# Minibinder mutations against a Paenibacillaceae DUF1877 family protein

Target, a DUF1877 family protein: MGMIGIYLAVHKEQIEQLAQGELLMEDMALDAFESLDIDKAWQAIHYVLCEDIHNGAPPMGYVVPMLDDQGLEFSEFGSFYLNHEQVIEASIAISAISEAAFRERYSLADLVENAVYPVVSDEDEQEFFDYLYANFVEIGRFYSKAATEGNGIIFYVS

Starting minibinder, 91 residues: MKKSSFFRKFELKMLLRMFQEFFEKLKYSSKNNDDWDDDDEEEYIGKYFQKLFEYFIDEFLESESEKDDIKLFKAYQKPFKEFAEKYGIKF

This is the structural model for those sequences.
Amino acid sequence: MGMIGIYLAVHKEQIEQLAQGELLMEDMALDAFESLDIDKAWQAIHYVLCEDIHNGAPPMGYVVPMLDDQGLEFSEFGSFYLNHEQVIEASIAISAISEAAFRERYSLADLVENAVYPVVSDEDEQEFFDYLYANFVEIGRFYSKAATEGNGIIFYVS
Amino acid sequence: MKKSSFFRKFELKMLLRMFQEFFEKLKYSSKNNDDWDDDDEEEYIGKYFQKLFEYFIDEFLESESEKDDIKLFKAYQKPFKEFAEKYGIKF
Repeated sequence: MGMIGIYLAVHKEQIEQLAQGELLMEDMALDAFESLDIDKAWQAIHYVLCEDIHNGAPPMGYVVPMLDDQGLEFSEFGSFYLNHEQVIEASIAISAISEAAFRERYSLADLVENAVYPVVSDEDEQEFFDYLYANFVEIGRFYSKAATEGNGIIFYVS
Repeated sequence: MKKSSFFRKFELKMLLRMFQEFFEKLKYSSKNNDDWDDDDEEEYIGKYFQKLFEYFIDEFLESESEKDDIKLFKAYQKPFKEFAEKYGIKF
């Protein structure tokens, strides 16, 4: 019943084939790729980093990528890709954000005021922060490994 | 300035799913919680409806592909209005 954010680590050559239309998401065996599930945290994390539910300037807009010109047909909502160079750039940017810096950007009141998914009522401020930050840390680990292994990334909502 | 067809579909599907989730949550709350502060709940739900509706309107009124957008908007406008009337939500 919720909208779940999922990342796939995909070798850079396959990302290029997907971007050129030489490969389709539906023809890939997705269970063969390393993945990260960040539950319902994706839109709120994006908002904390970019102050917008969808738009975001690089490199923070690469962390939960919803780039208008990098979409791929897939699943209910489609998917978005990052090439390997964008993953490297994002990995560096993520590593530069301390817990304190993330907390400074975080405002539950702003999330409620702007109807940011999944916030639908008053949440416990500390518990929701911990939820977002734990997933943000996992994104950083995922991107760092993808950068090291020559991968791009596909993000989609399920 | 103009978003791609792909991105507009993404935003629209997300809006529809968010509406469905808000609708189910409100329906659950009104059924099972007689002691809640109705004023706070109504204000919160009203903000969500307003944001979803403004977003939906902005995407569709700026589009030059009016026929499909208007048809889709009308298909979802009715549940919004029925829900708001049932729970006294003003938009």

The site consisted mostly of target loops. Binder helix 1 ran from the target's His54 and Asp68, across a hydrophobic patch including Met3, Trp42, Met66, Phe77 and Phe80, to Tyr117 and Val120. Helix 2 met the target at Ala115, Val120 and Ser121. All structures and binding effects described here were computed, not measured. Each trial was built on and compared with the baseline, the best design up to that point.

Trial 1. F7Y+M18Q+F22L left predicted affinity about unchanged and was not kept. In helix 1, Tyr7 hydrogen-bonded to the target backbone at Asn55 and Met66 but left His54, while Gln18 bonded to target Gln43. The smaller Leu22 lost target Val120, as did binder Lys25. Polar gains may have offset lost packing.

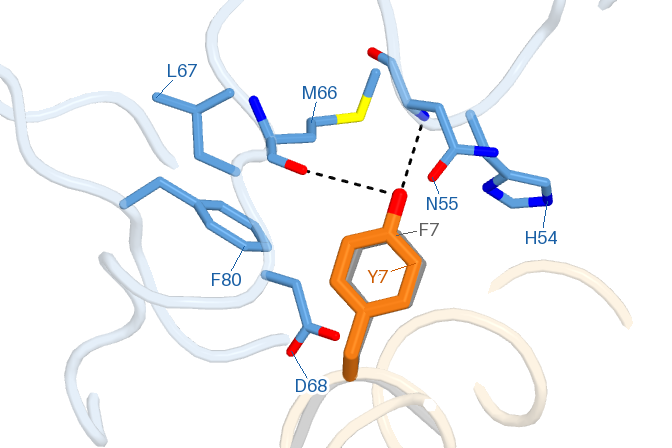
F7Y, with the old side chain gray, the new one orange, and target residues including His54, Asn55 and Met66 blue. Only one of the repeated predictions is pictured each time, with dashes for its possible hydrogen bonds; some don't hold up in repeat predictions, and the text doesn't count them.

Trial 2. With M18Q+K25M+K67E, predicted affinity rose sharply, and this became the baseline. Gln18 gave up methionine's contact with target Met3, stayed against Tyr117 and hydrogen-bonded to the Ala115 backbone, a plausible fit for an amide beside a loop. Met25 lay against target Val120 as lysine had, and Glu67 in helix 3 stayed off the interface. Binder Tyr55 also engaged target Asn114. No single mutation could be credited.

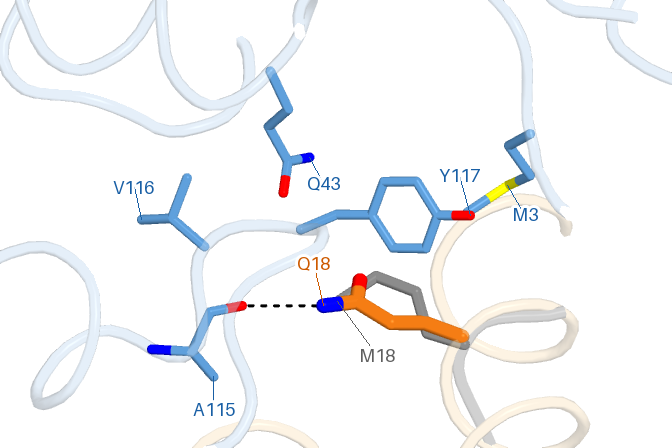
M18Q beside target Met3, Ala115 and Tyr117.

Trial 3. E11I+L12S+M14I was favored by the calculation and carried forward. Ile11 rested against target His54 without glutamate's hydrogen bond, and Ile14 kept methionine's target partners, Met3, Trp42, Phe77 and Val157. Ser12 made no lasting contact, while binder Lys3 gained a bond to target Asn55 and binder Phe7 regained target His54. Compact, less flexible hydrophobic side chains may have suited this stretch of helix 1.

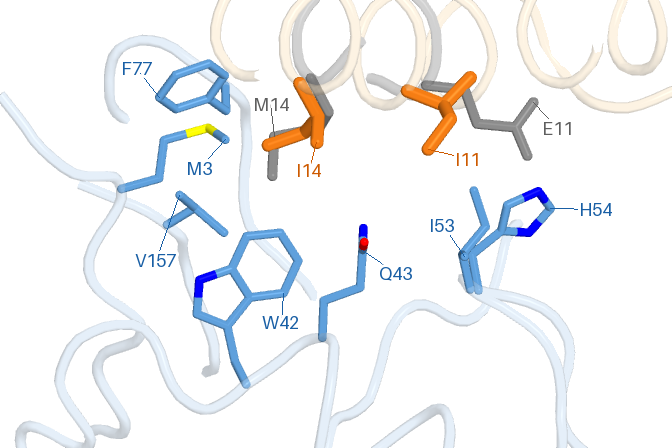
M14I and E11I with target Met3, Trp42, His54 and Phe77.

Trial 4. S4K+F10R+Y44E was strongly disfavored by the calculation and dropped. The complex could not be modelled reliably. In the baseline, Ser4 had bonded to target Asp68, Tyr44 had bonded to target Ser121, and Phe10 had occupied the hydrophobic patch. Burying a charge there was a likely cost, though any of the mutations could have contributed.

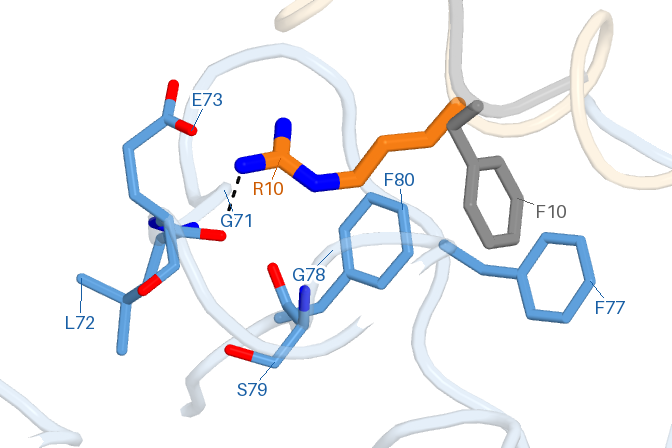
F10R near target Glu73, Phe77 and Phe80.

Trial 5. F7Y+E59L increased predicted affinity, giving a new baseline. Tyr7 preserved the ring's packing against target His54, Met66, Asp68 and Phe80, and added hydrogen bonds to the backbone and side chain of His54. Leu59 in helix 2 only grazed that histidine, to which glutamate had bonded. Tyrosine may have taken over as its polar partner, a role it had not played in trial 1.

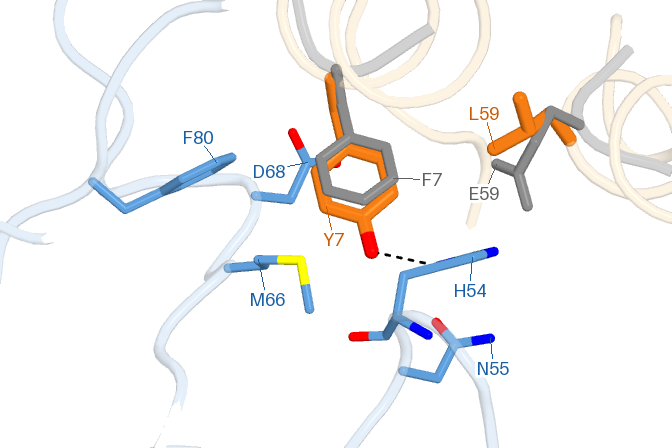
F7Y and E59L around target His54, Met66 and Asp68.

Trial 6. R17A+E21D was predicted to be harmless but offered no gain, so the baseline stood. Ala17 lost the salt bridge to target Glu76 yet still touched Met3 and Phe77. The shorter Asp21 held its bond to target Tyr117 but no longer reached Gly2 or the Met3 backbone. The lost contacts appeared dispensable.

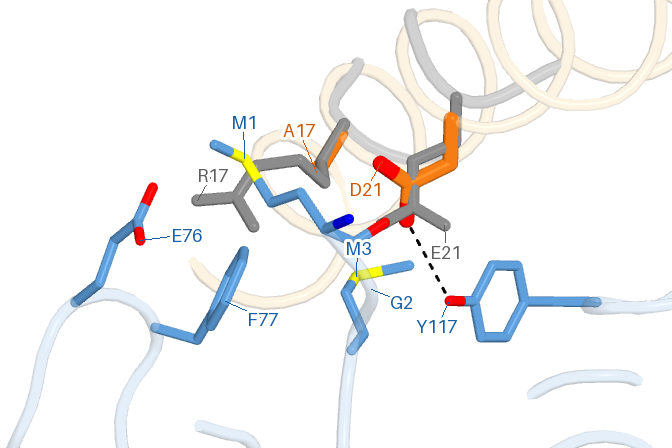
E21D and R17A with target Met3, Glu76 and Tyr117.

Trial 7. Predicted affinity fell with F10Y+F22L+Q77K, which was set aside. Tyr10 bonded to target Glu73 and left Met66, Phe80 and Val157, suggesting that its hydroxyl drew the ring out of the hydrophobic patch. Binder Tyr7 and Lys13 also lost bonds to the target backbone. Leu22 still met target Val120, and binder Lys77 in helix 3 remained outside the interface.

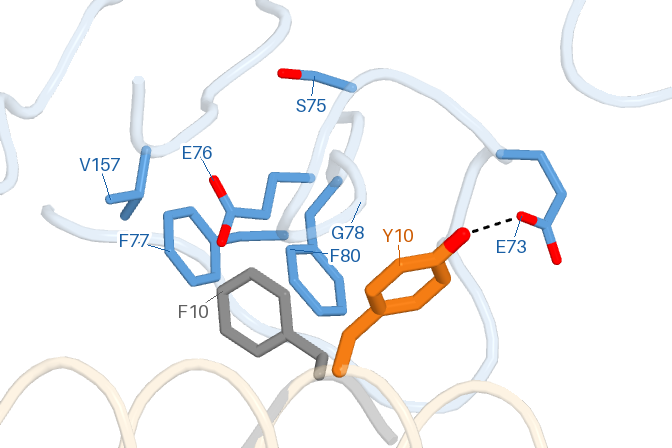
F10Y among target Glu73, Phe77, Phe80 and Val157.

Trial 8. S5A+F10Y+Y76F was computed to be highly unfavorable and was discarded. Tyr10 again lost target Met66 and Val157, this time without a compensating bond, and binder Tyr7 stopped hydrogen-bonding to target His54. Binder positions 5 and 76 had no stable target partners before or after, so the contacts only partly explained the size of the drop.

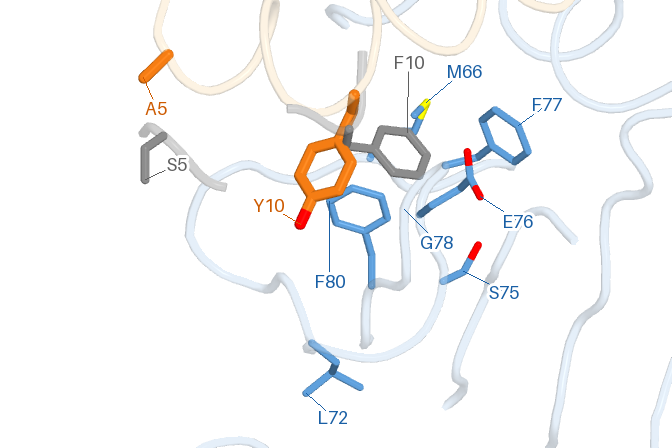
F10Y and S5A with target Met66, Phe77 and Phe80.

Trial 9. Y7R+R17S+K51I lowered predicted affinity steeply and was rejected. Arg7 bonded to target Asn55 and Asp68 but abandoned His54 and Phe80, while binder Lys3 and Ser4 lost their hydrogen bonds. Ile51 in helix 2 let go of target Asn114 and Ala115. Ser17 lacked the salt bridge, but that loss had been tolerated in trial 6, making the other mutations likelier causes.

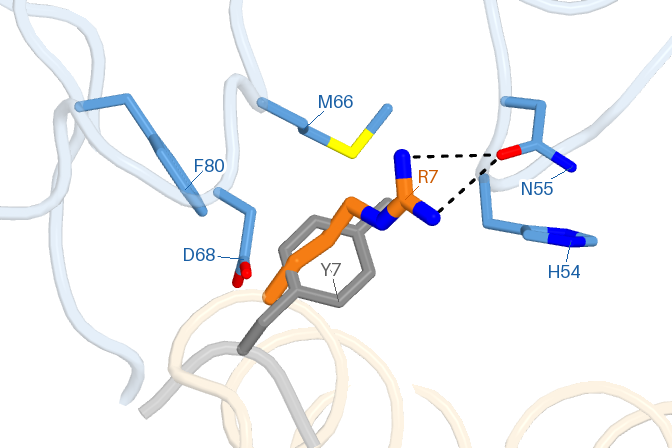
Y7R beside target His54, Asn55, Asp68 and Phe80.

Trial 10. F10Y+I45L+K51I was predicted to be harmful, leaving the baseline in place. As in trial 7, Tyr10 traded hydrophobic contacts for a bond to target Glu73. Ile51 stayed against target Asn114 and Ala115 without lysine's hydrogen bond, and Leu45 made no sustained contact. The recurring shift pointed toward Tyr10, although it was never tested alone.

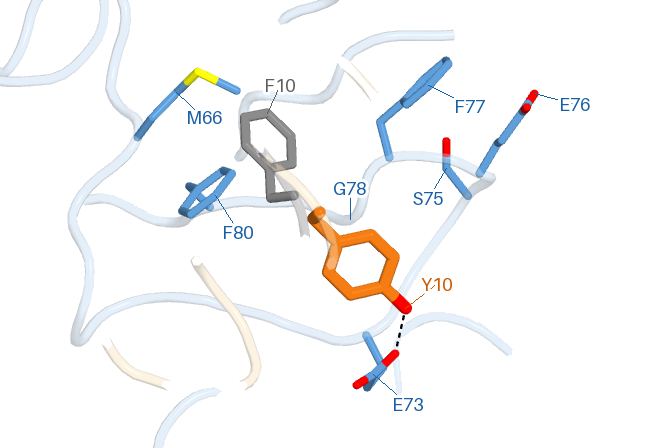
F10Y with target Met66, Glu73 and Phe77.

Trial 11. The calculation disfavored F10M+E21M+K51H, and it was not adopted. Met10 retained only target Phe77 and Gly78, apparently filling the patch less well than a flat ring. Met21 preserved packing but lost the bonds to target Met3 and Tyr117. His51 bonded to the target's Glu113 backbone instead of Asn114.

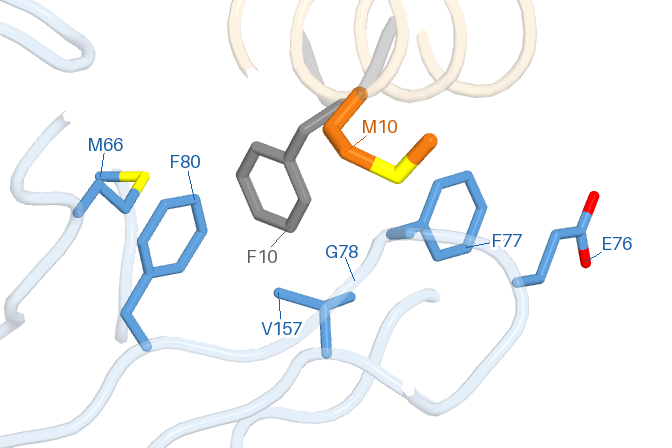
F10M near target Met66, Phe77, Phe80 and Val157.

Trial 12. S4H+I11D+E21T brought a large decrease in predicted affinity and was dropped. No dependable binding geometry emerged, leaving only the old contacts as a guide. His4 may have disrupted serine's bonding to target Asp68, Asp11 put a charge where isoleucine had met target His54, and Thr21 was perhaps too short to replace glutamate.

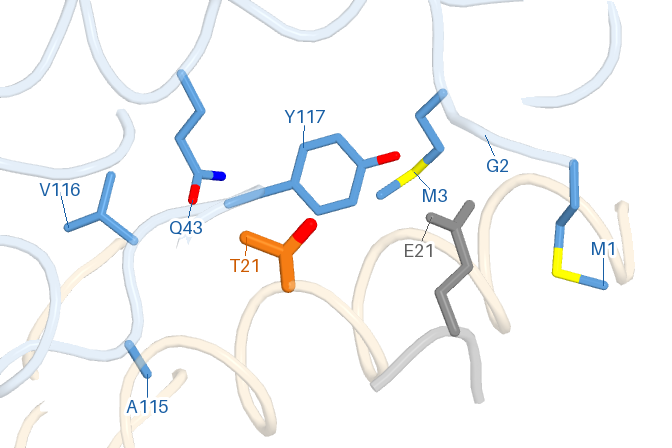
E21T, with the variant laid onto the baseline's pose, near target Gly2, Met3 and Tyr117.

Trial 13. R17V+Y48V was computed to be roughly neutral, and the baseline was retained. Val17 kept target Met3 and Phe77 without the Glu76 salt bridge, again suggesting that the charge mattered little. In helix 2, Val48 scarcely reached target Ala115, but binder Leu52 came into contact with it and may have compensated.

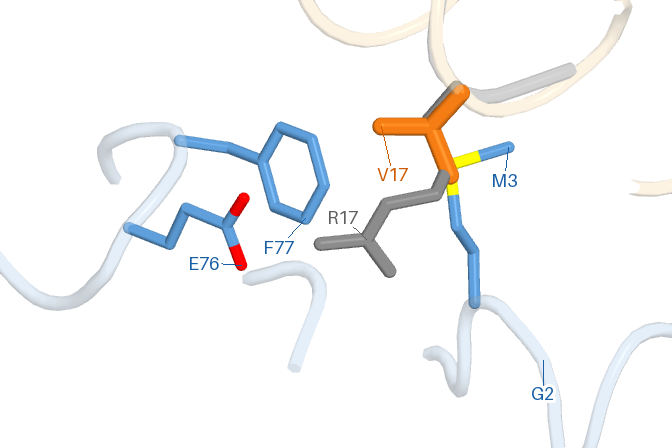
R17V beside target Met3, Glu76 and Phe77.

Trial 14. Predicted affinity fell sharply for K13Y+I14W, which was discarded. The binder could not be placed with confidence. Lys13 had bonded to the target's Glu76 backbone, and Ile14 had nestled among target Met3, Trp42, Phe77 and Val157. Tryptophan was plausibly too bulky for a space that accepted methionine and isoleucine, though Tyr13 could have shared the blame.

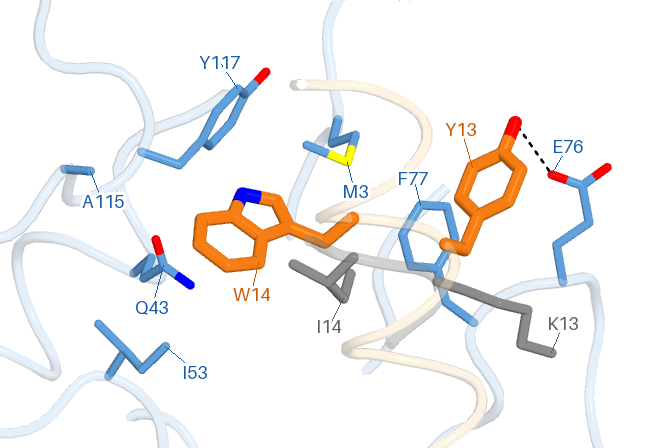
I14W and K13Y with target Met3, Glu76 and Phe77.

Trial 15. K13E+Y48L+K51R made little difference to predicted affinity and was not carried forward. Glu13 lost the bond to target Glu76 but still leaned on Phe77. Leu48 kept target Ala115, and Arg51 reproduced lysine's bond to target Asn114, so both seemed adequate substitutes. Binder Phe10 lost target Val157 without an evident net penalty.

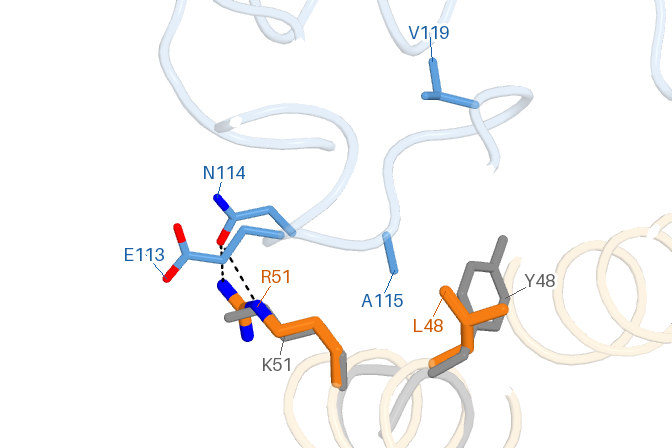
K51R and Y48L near target Asn114 and Ala115.

Trial 16. Y7W+Y44V+Y55F was predicted to be very harmful and was rejected. Trp7 retained packing but made no hydrogen bond to target His54. In helix 2, Val44 lost target Ser121, and Phe55 still touched target Ile53 and Asn114 but lacked the hydroxyl that had bonded to the Asn114 backbone. These tyrosines probably mattered as hydrogen-bond partners, though their shares could not be separated.

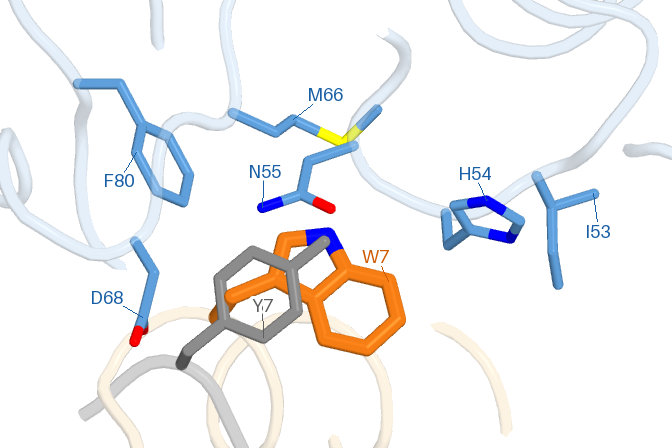
Y7W among target His54, Asn55, Met66 and Phe80.

The best design came from trial 5 and carried F7Y+E11I+L12S+M14I+M18Q+K25M+E59L+K67E. The calculation strongly favored it over the start and modelled its interface with confidence.

Final sequence: MKKSSFYRKFISKILLRQFQEFFEMLKYSSKNNDDWDDDDEEEYIGKYFQKLFEYFIDLFLESESEEDDIKLFKAYQKPFKEFAEKYGIKF

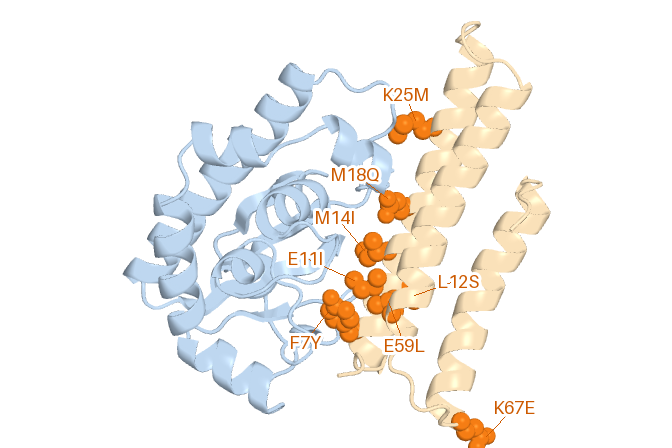
The final complex, with the target pale blue, the binder pale orange and side chains that differ from the start as orange spheres.

The predictions favored a hydrophobic face on binder helix 1: Phe10 against target Met66, Phe77 and Phe80, the never-varied Phe6 alongside, Ile14 near target Trp42, and Ile11 against target His54. Around it, they favored hydrogen bonds from binder to target, often to the backbone: Ser4 to Asp68, Tyr7 to His54, Gln18 to Ala115, Tyr44 to Ser121, and Tyr55 and a lysine or arginine at position 51 to Asn114. Binder Phe22 and Met25 covered target Val120. Binder positions 17 and 48 tolerated smaller nonpolar residues, position 13 accepted glutamate, and position 21 accepted aspartate.

The calculation disfavored binders with tyrosine, methionine or arginine at position 10, arginine or tryptophan at 7, aspartate at 11, tryptophan at 14 or isoleucine at 51, as well as those lacking Ser4, an acidic residue at 21, Tyr44 or Tyr55. Because mutations always came in groups, each preference remained an inference, with the most consistent support for keeping Phe10.